# Designing a minibinder for a carrier domain-containing protein

How can a small protein grip a surface where exposed hydrocarbon lies beside acidic side chains and open loops? Nonpolar groups favor burial, while charges and backbone groups need polar partners or water. The target posing this problem is a carrier domain-containing protein from Pseudomonadota, and the binder has 72 residues and four helices.

Target sequence: MSSTAQPPIPASGDASEQSPIEKELAVLLVNALNLEVAPEDIVPTDPLYGEGLGLDSIDILEVALEVSRRYGFQLRSDDERNQQIFQSLRTLATHVAEHRVAT

Starting binder: RRRHVRLRRLLAEAKADPDLDPESREAIETAERLIDARDNGEASAEILRSPSTLKLALKAAAIIIRFLRRKQ

Backbone model:
């Protein structure tokens, strides 16, 4: 069990600040989809799908393929969690990090 | 600018797998039709962003990813 005494850190701009892996994924998204937004301008908690970045389901399909190729994770074909994984840059980054660690 | 040539190639390769089950084949074929409809301007943004369409797209992604990993 982790023994961290202070898991949350208040007064941080973390919701809008990209982590190192989120920065990598943002570049991947912009390049794979030819997005007009700068990678650093993607807000990590904004929805990828629909509003936010305005991606559609075909865009998400392409992202899933590119991220899997780059980071080596699998998706289960009937998993409700797939939609949560691709909800935002942050949720996608969390999933990628978990697979890297959990292996 | 190319219109998803790589994605269509991956879908076609996965669909050609003789071990692909009928349900997975149907998901791939539906994804191909959605891509065509979007490229032709025949699918609305609302449909392309619906939860059911997203579920299908991610199902197709999972199938392709599994197929490609088996080929590695």
């Amino acid at each position: 069990m982790s023994s961290t005494a202070q898991p949350p850190i208040p007064a941080s701009g973390d919701a809008s600040e990209q982590s190192p892996i989120e920065k990598e994924l943002a570049v991947l998204l912009v390049n794979a989809l030819n997005l007009e937004v700068a990678p650093e301008d993607i807000v990590p908690t904004d929805p990828l799908y629909g509003e936010g970045l305005g991606l559609d389901s075909i865009d998400i399909l392409e992202v899933a393929l590119e991220v899997s190729r780059r980071y080596g994770f699998q998706l289960r074909s009937d998993d409700e969690r797939n939609q949560q994984i691709f909800q935002s840059l942050r949720t996608l980054a969390t999933h990628v990090a978990e697979h890297r660690v959990a292996t | 600018r190319r219109r998803h040539v790589r994605l269509r190639r991956l879908l076609a390769e996965a669909k050609a797998d003789p071990d692909l089950d009928p349900e997975s084949r149907e998901a791939i074929e539906t994804a191909e039709r959605l891509i065509d409809a979007r490229d032709n301007g025949e699918a609305s943004a609302e449909i392309l962003r619906s939860p059911s369409t997203l579920k299908l797209a991610l199902k197709a992604a999972a199938i392709i990813i599994r197929f490609l990993r088996r080929k590695q």

All structures here are computed, and every effect on binding is a structure prediction model's judgment of the interface, not a measurement. Each variant is built on, and compared with, the baseline: the best design so far.

## A to M at position 31, I to T at 35, R to Y at 49

What do these mutations in helices 2 and 3 do? The variant is more likely to bind, by the model, and becomes the baseline. Binder M31 reaches target L61, which alanine did not, while T35 only grazes target I58. Binder Y49 keeps arginine's hydrogen bonds and adds packing against target G50 and L55. Its flat ring plausibly suits this glycine-rich loop, though no mutation is tested alone.

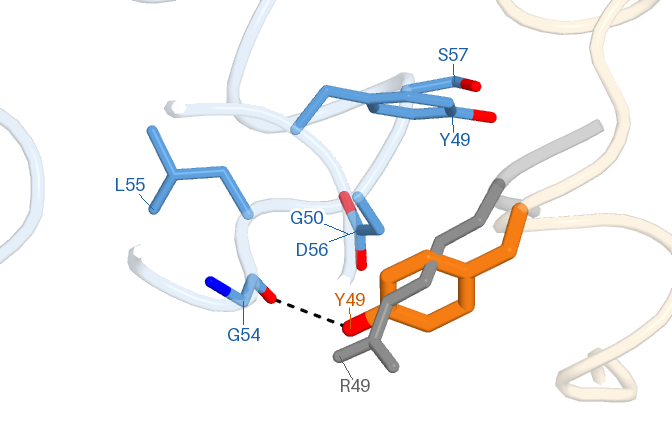
R to Y at position 49 beside target Y49, G50 and G54–S57, with the old side chain gray, the new one orange and target residues blue. Dashes in these pictures mark polar contacts in a single prediction; the text follows the consensus of the predictions, so the two can differ.

## L to V at position 54, A to M at 62, I to F at 64

How does reshaping helix 4 play out? It is expected to hurt badly. The shorter binder V54 loses target I60, perhaps leaving a hydrophobic gap. Binder M62 adds target R76 to its neighbors, and F64 meets target L65 as isoleucine did.

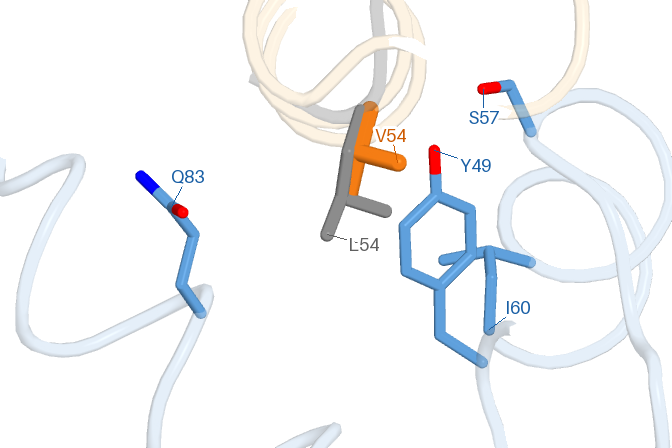
L to V at position 54, with target Y49, S57, I60 and Q83.

## R to K at position 1, R to E at 38, R to L at 69

What follows from replacing three arginines? Predicted binding is about unchanged, so the baseline stays. In helix 2, binder E38 gives up salt bridges to target D56 and D59 and puts like charge near D56. Binder L69, in helix 4, packs against target Q74 and may compensate. The terminal K1 has no lasting contact.

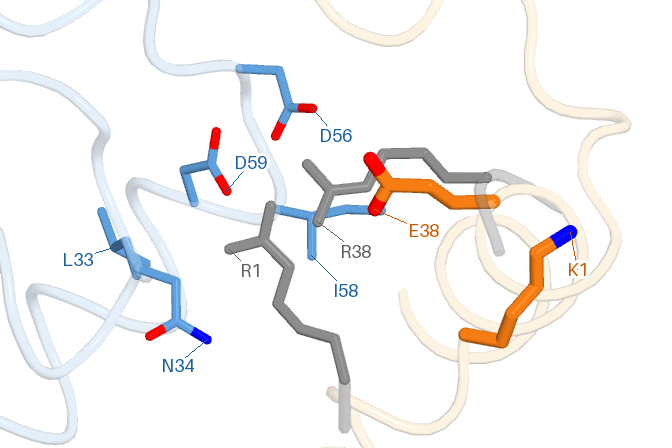
R to E at position 38 and R to K at 1, with target D56, I58 and D59.

## Y to T at position 49, K to P at 59, R to F at 69

How do helices 3 and 4 take these changes? By the model, the variant is less likely to bind. The small binder T49 no longer covers target G50, G54 and L55. Binder P59 loses the salt bridge to target D78 and may strain its helix. Closer packing of binder F69 against target G72 and Q74 does not rescue the set.

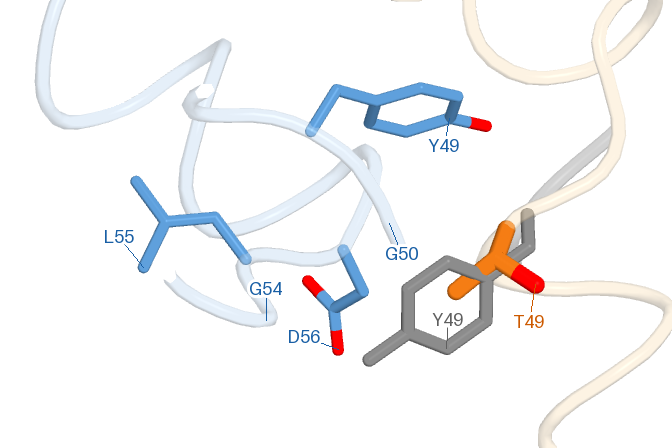
Y to T at position 49, with target Y49, G50 and G54–D56.

## Y to R at position 49, K to E at 55, K to R at 59

What if arginine returns to helix 3 alongside two helix 4 mutations? The combination is expected to hurt. Binder R49 keeps its hydrogen bonds but leaves target G50 and L55, suggesting that the ring's coverage matters. Binder R59 exchanges the bridge to target D78 for packing on S77, and E55 still just brushes target Q83.

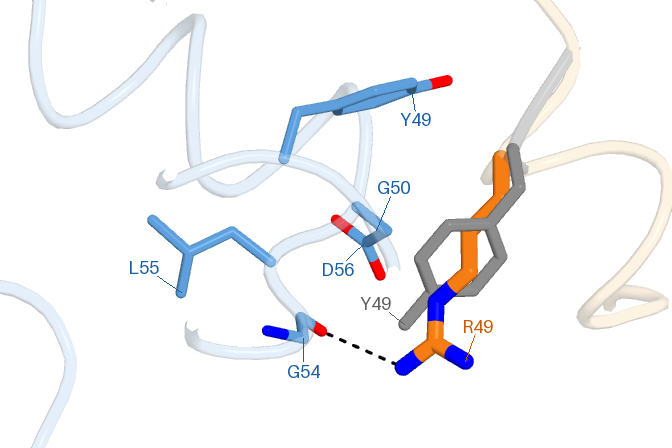
Y to R at position 49, with target Y49, G50 and G54–D56.

## R to K at position 38, S to P at 44, T to M at 53

What comes of mutating helix 2, the following loop and helix 4? Together the mutations are expected to help, and they enter the baseline. Binder K38 keeps the bridges to target D56 and D59, M53 rests on target S57 as threonine did, and P44 has no stable contact. Proline might stiffen the loop, but the contacts do not explain the gain.

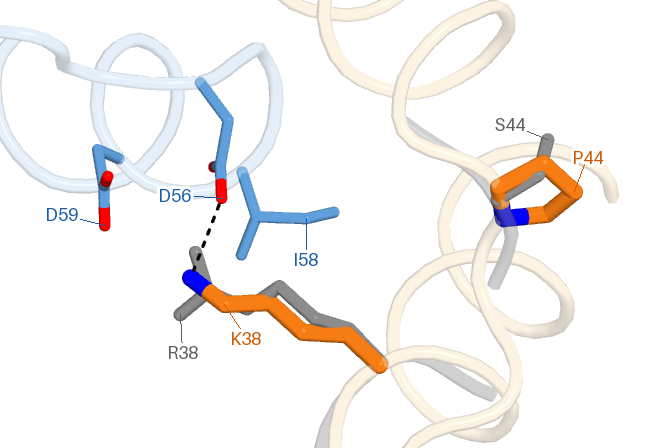
R to K at position 38 and S to P at 44, with target D56, I58 and D59.

## A to L at position 57, K to A at 59, I to H at 65

How does helix 4 respond here? The variant is far less likely to bind, by the model. Binder I65 lay against target L65, S68, Q74 and L75, whereas the more polar histidine keeps only S68. Binder L57 adds target I58 and L61, but its bulk may wedge the helix away. Binder A59 cannot bridge to target D78.

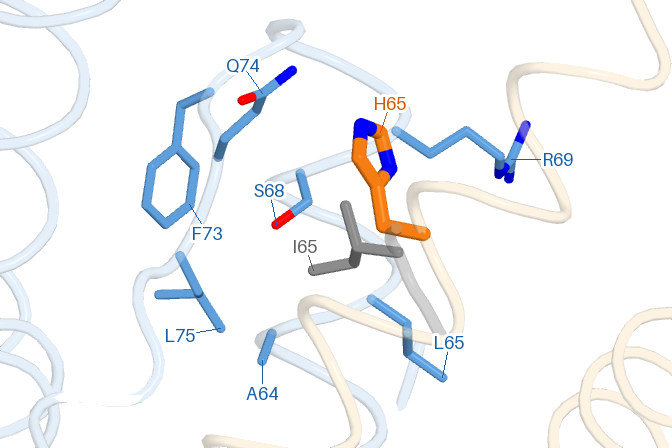
I to H at position 65, with target L65, S68, Q74 and L75.

## K to W at position 38, L to I at 48, K to L at 59

What happens when helices 2 to 4 receive these nonpolar residues? No real change in binding is expected, and the baseline stands. Binder W38 and L59 forfeit the bridges to target D56, D59 and D78, which therefore seem dispensable here. Binder I48 keeps its backbone hydrogen bonds and adds packing on target I58.

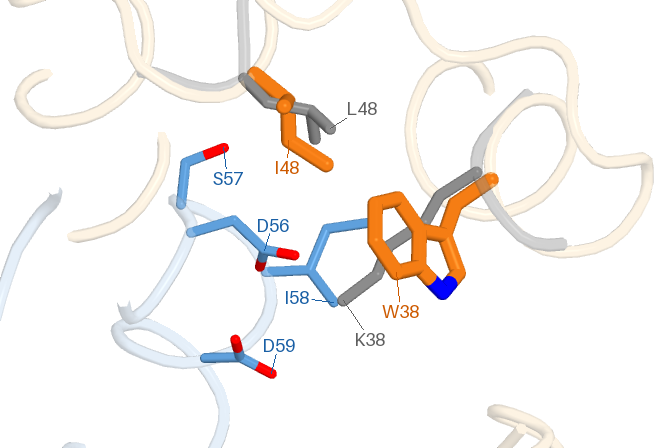
L to I at position 48 and K to W at 38, with target D56–D59.

## I to Y at position 64, I to V at 65, R to E at 69

What do these mutations late in helix 4 bring? They are expected to hurt. Binder V65, one carbon shorter, only skims target S68, F73 and L75, probably underfilling its patch. Binder Y64 stays on target L65, while E69 draws back from target Q74.

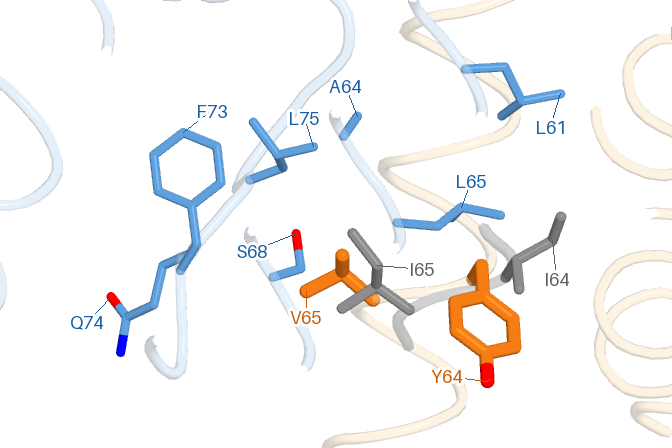
I to V at position 65 and I to Y at 64, with target L65, S68 and F73–L75.

## R to N at position 6, A to E at 60, I to K at 65

How do polar replacements in helices 1 and 4 fare? The model finds binding less likely. Binder N6 removes a like charge near target R69, and E60 loses a faint touch on target L61. Binder K65 hydrogen-bonds to the backbone of target F73 but leaves L65 and Q74, apparently a poor exchange for nonpolar packing.

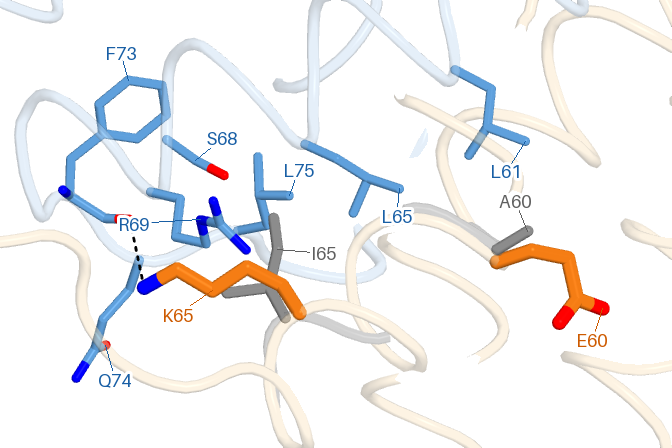
I to K at position 65 and A to E at 60, with target L61, L65 and F73–L75.

## A to M at position 57, K to M at 59, I to V at 65

What does this all-nonpolar set do in helix 4? It is expected to hurt greatly. Binder V65 retains only target S68, M59 drops the bridge to target D78, and M57 extends to target L61. Valine at 65 accompanied a milder loss earlier, so crowding at 57 may add to the damage.

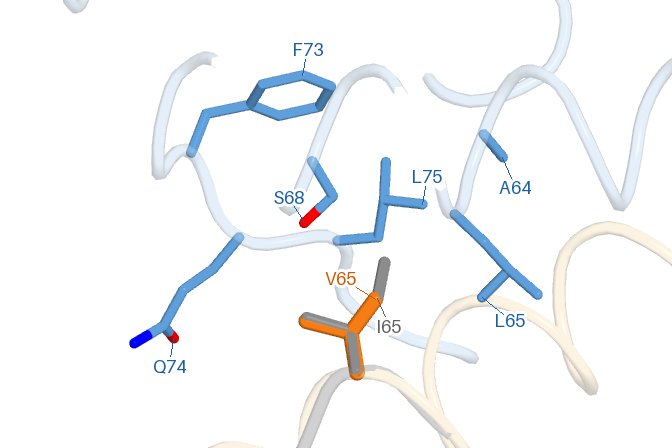
I to V at position 65, with target L65, S68, Q74 and L75.

## L to M at position 11, A to V at 60

Do these mutations in helices 1 and 4 matter? By the model, binding is about as likely as before, and neither is kept. Binder V60 packs on target L61 and M11 grazes it, but binder M31 shifts from there to target I58. Packing seems merely redistributed.

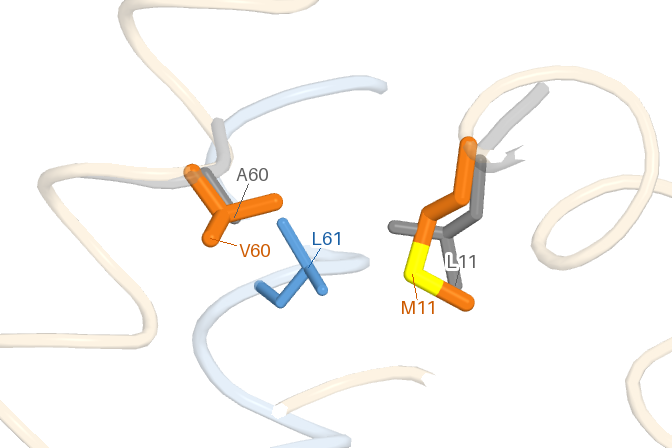
A to V at position 60 and L to M at 11, with target L61.

## R to H at position 6, L to F at 48, A to V at 61

How do these changes to helices 1, 3 and 4 turn out? The variant is less likely to bind, by the model. Binder H6 has no persistent contact, F48 adds target I58, and V61 presses on target L61, A64, L65 and L75. Meanwhile binder I65 loses target L65 and K38 loses target D59, so added bulk may displace existing contacts.

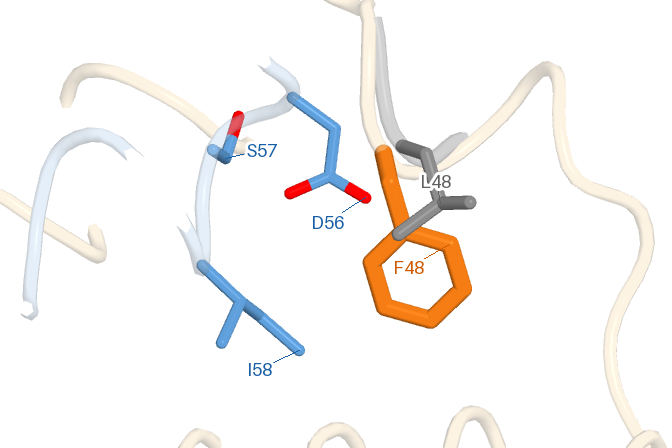
L to F at position 48, with target D56, S57 and I58.

## T to M at position 35, Y to R at 49, L to Y at 58

What results from these mutations across helices 2 to 4? They are expected to hurt. Binder M35 packs on target I58, but R49 loses target G50, G54 and L55. Binder Y58 hydrogen-bonds to the backbone of target N82 and leaves Q83. Leucine may fit better beside target I60 and F86, though losing the ring at 49 could suffice.

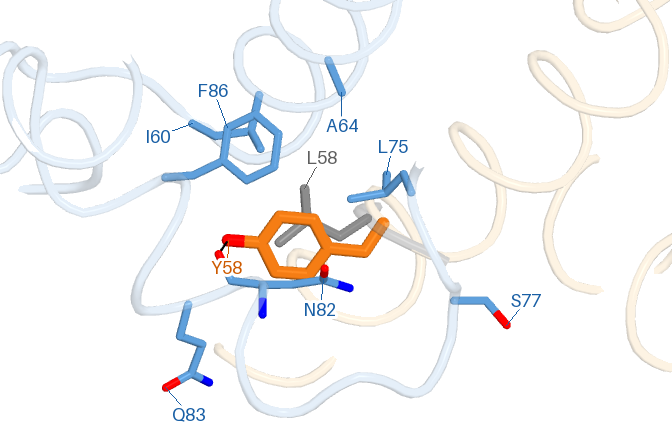
L to Y at position 58, with target I60, N82, Q83 and F86.

## K to E at position 38, L to I at 48, Y to L at 49

How does this set in helices 2 and 3 compare? Binding becomes less likely, by the model. Binder E38 faces target D56 with like charge, I48 loses its backbone hydrogen bonds, and L49 leaves target G50, G54 and L55. The first two each appeared in neutral variants, so suspicion falls on position 49.

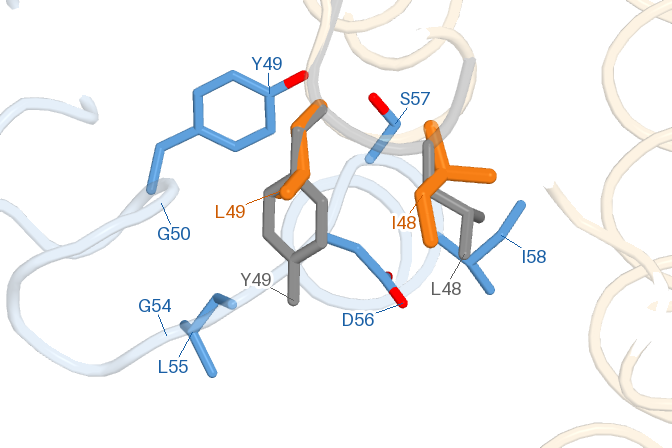
Y to L at position 49 and L to I at 48, with target Y49, G50 and G54–I58.

## R to S at position 1, A to V at 60

What do a terminal mutation and one in helix 4 achieve? They are expected neither to help nor to hurt, and the baseline remains. Binder position 1 still lacks a regular partner. Binder V60 again packs on target L61 without evident benefit.

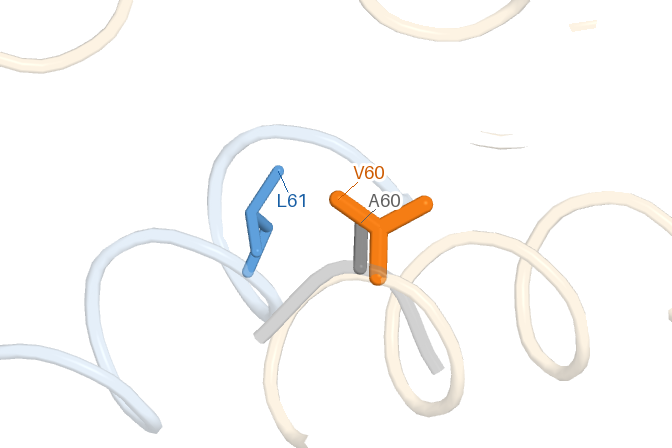
A to V at position 60, with target L61.

## L to M at position 34, P to V at 51, K to Y at 59

How do helices 2 and 4 accommodate these? The model sees little difference in binding, so none is retained. Binder M34 loosens on target I58, and V51 skims target Y49 and Q83 as proline did. Binder Y59 trades the bridge to target D78 for packing on S77, again suggesting that this bridge is optional.

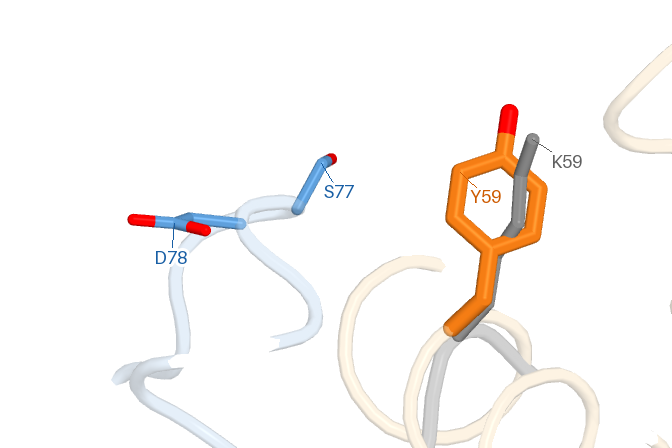
K to Y at position 59, with target S77 and D78.

## A to M at position 62, R to F at 69

What does this pair do in helix 4? It makes the design more likely to bind, by the model, and joins the baseline. Binder F69 spreads over target G72, F73 and Q74, where arginine met only Q74. Binder M62 offers target L75 and S77 a larger nonpolar side chain. Each appeared in a losing variant, so the accompanying mutations probably drove those losses.

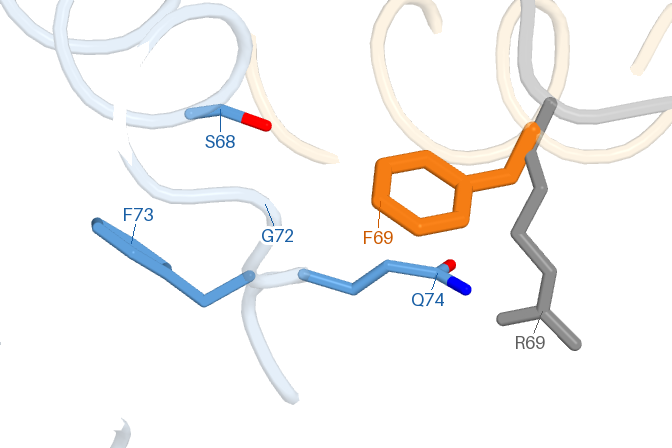
R to F at position 69, with target S68 and G72–Q74.

## K to A at position 55, I to M at 64

And how does helix 4 take this pair? The mutations are expected to hurt. Binder A55 hardly reaches target Q83, where lysine packed. Binder M64 still meets target L65, but binder I65 loses that contact and F69 loses target F73, hinting that the helix shifts.

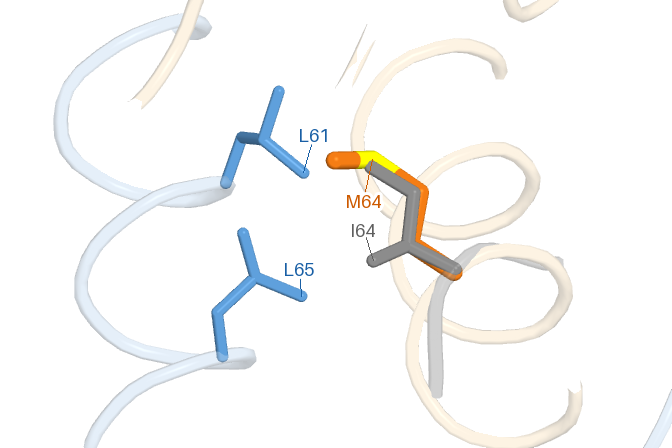
I to M at position 64, with target L61 and L65.

## What the target asks of a binder

The best design carries M31, T35, K38, P44, Y49, M53, M62 and F69. By the model, it is far more likely to bind than the starting design, and its interface is predicted with confidence.

Final binder: RRRHVRLRRLLAEAKADPDLDPESREAIETMERLTDAKDNGEAPAEILYSPSMLKLALKAAMIIIRFLFRKQ

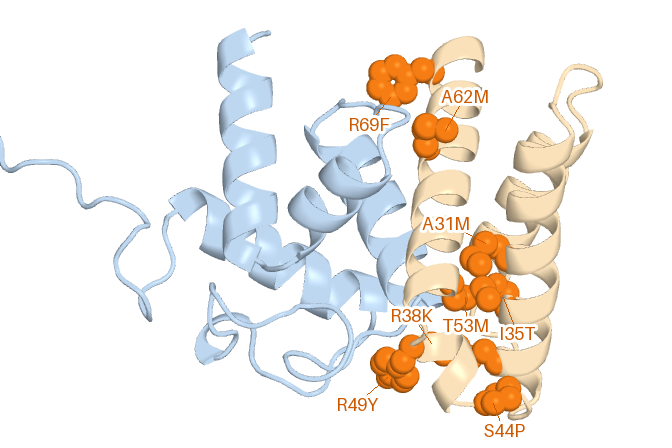
The final complex, with the target pale blue, the binder pale orange and side chains that differ from the start as orange spheres.

The predictions favor a closely fitted, nonpolar face on helix 4: binder L54 and L58 against target I60, M62 against target L75, I64 and I65 against target L65, and F69 along target G72–Q74. They also favor tyrosine at binder position 49 over the glycine-rich loop, with binder L48 making backbone hydrogen bonds to target Y49 and S57. Binder M31 and L34 cover target L61 and I58. A positive charge at binder position 38 suits target D56 and D59, although salt bridges there and at binder position 59 appear replaceable.

Since mutations come in groups, the cautions are inferences. The predictions argue against shortening binder L54, enlarging A57 or A61, replacing Y49 or I64, and putting a smaller or polar residue in place of I65. Extra packing appears useful only where it leaves the existing fit intact.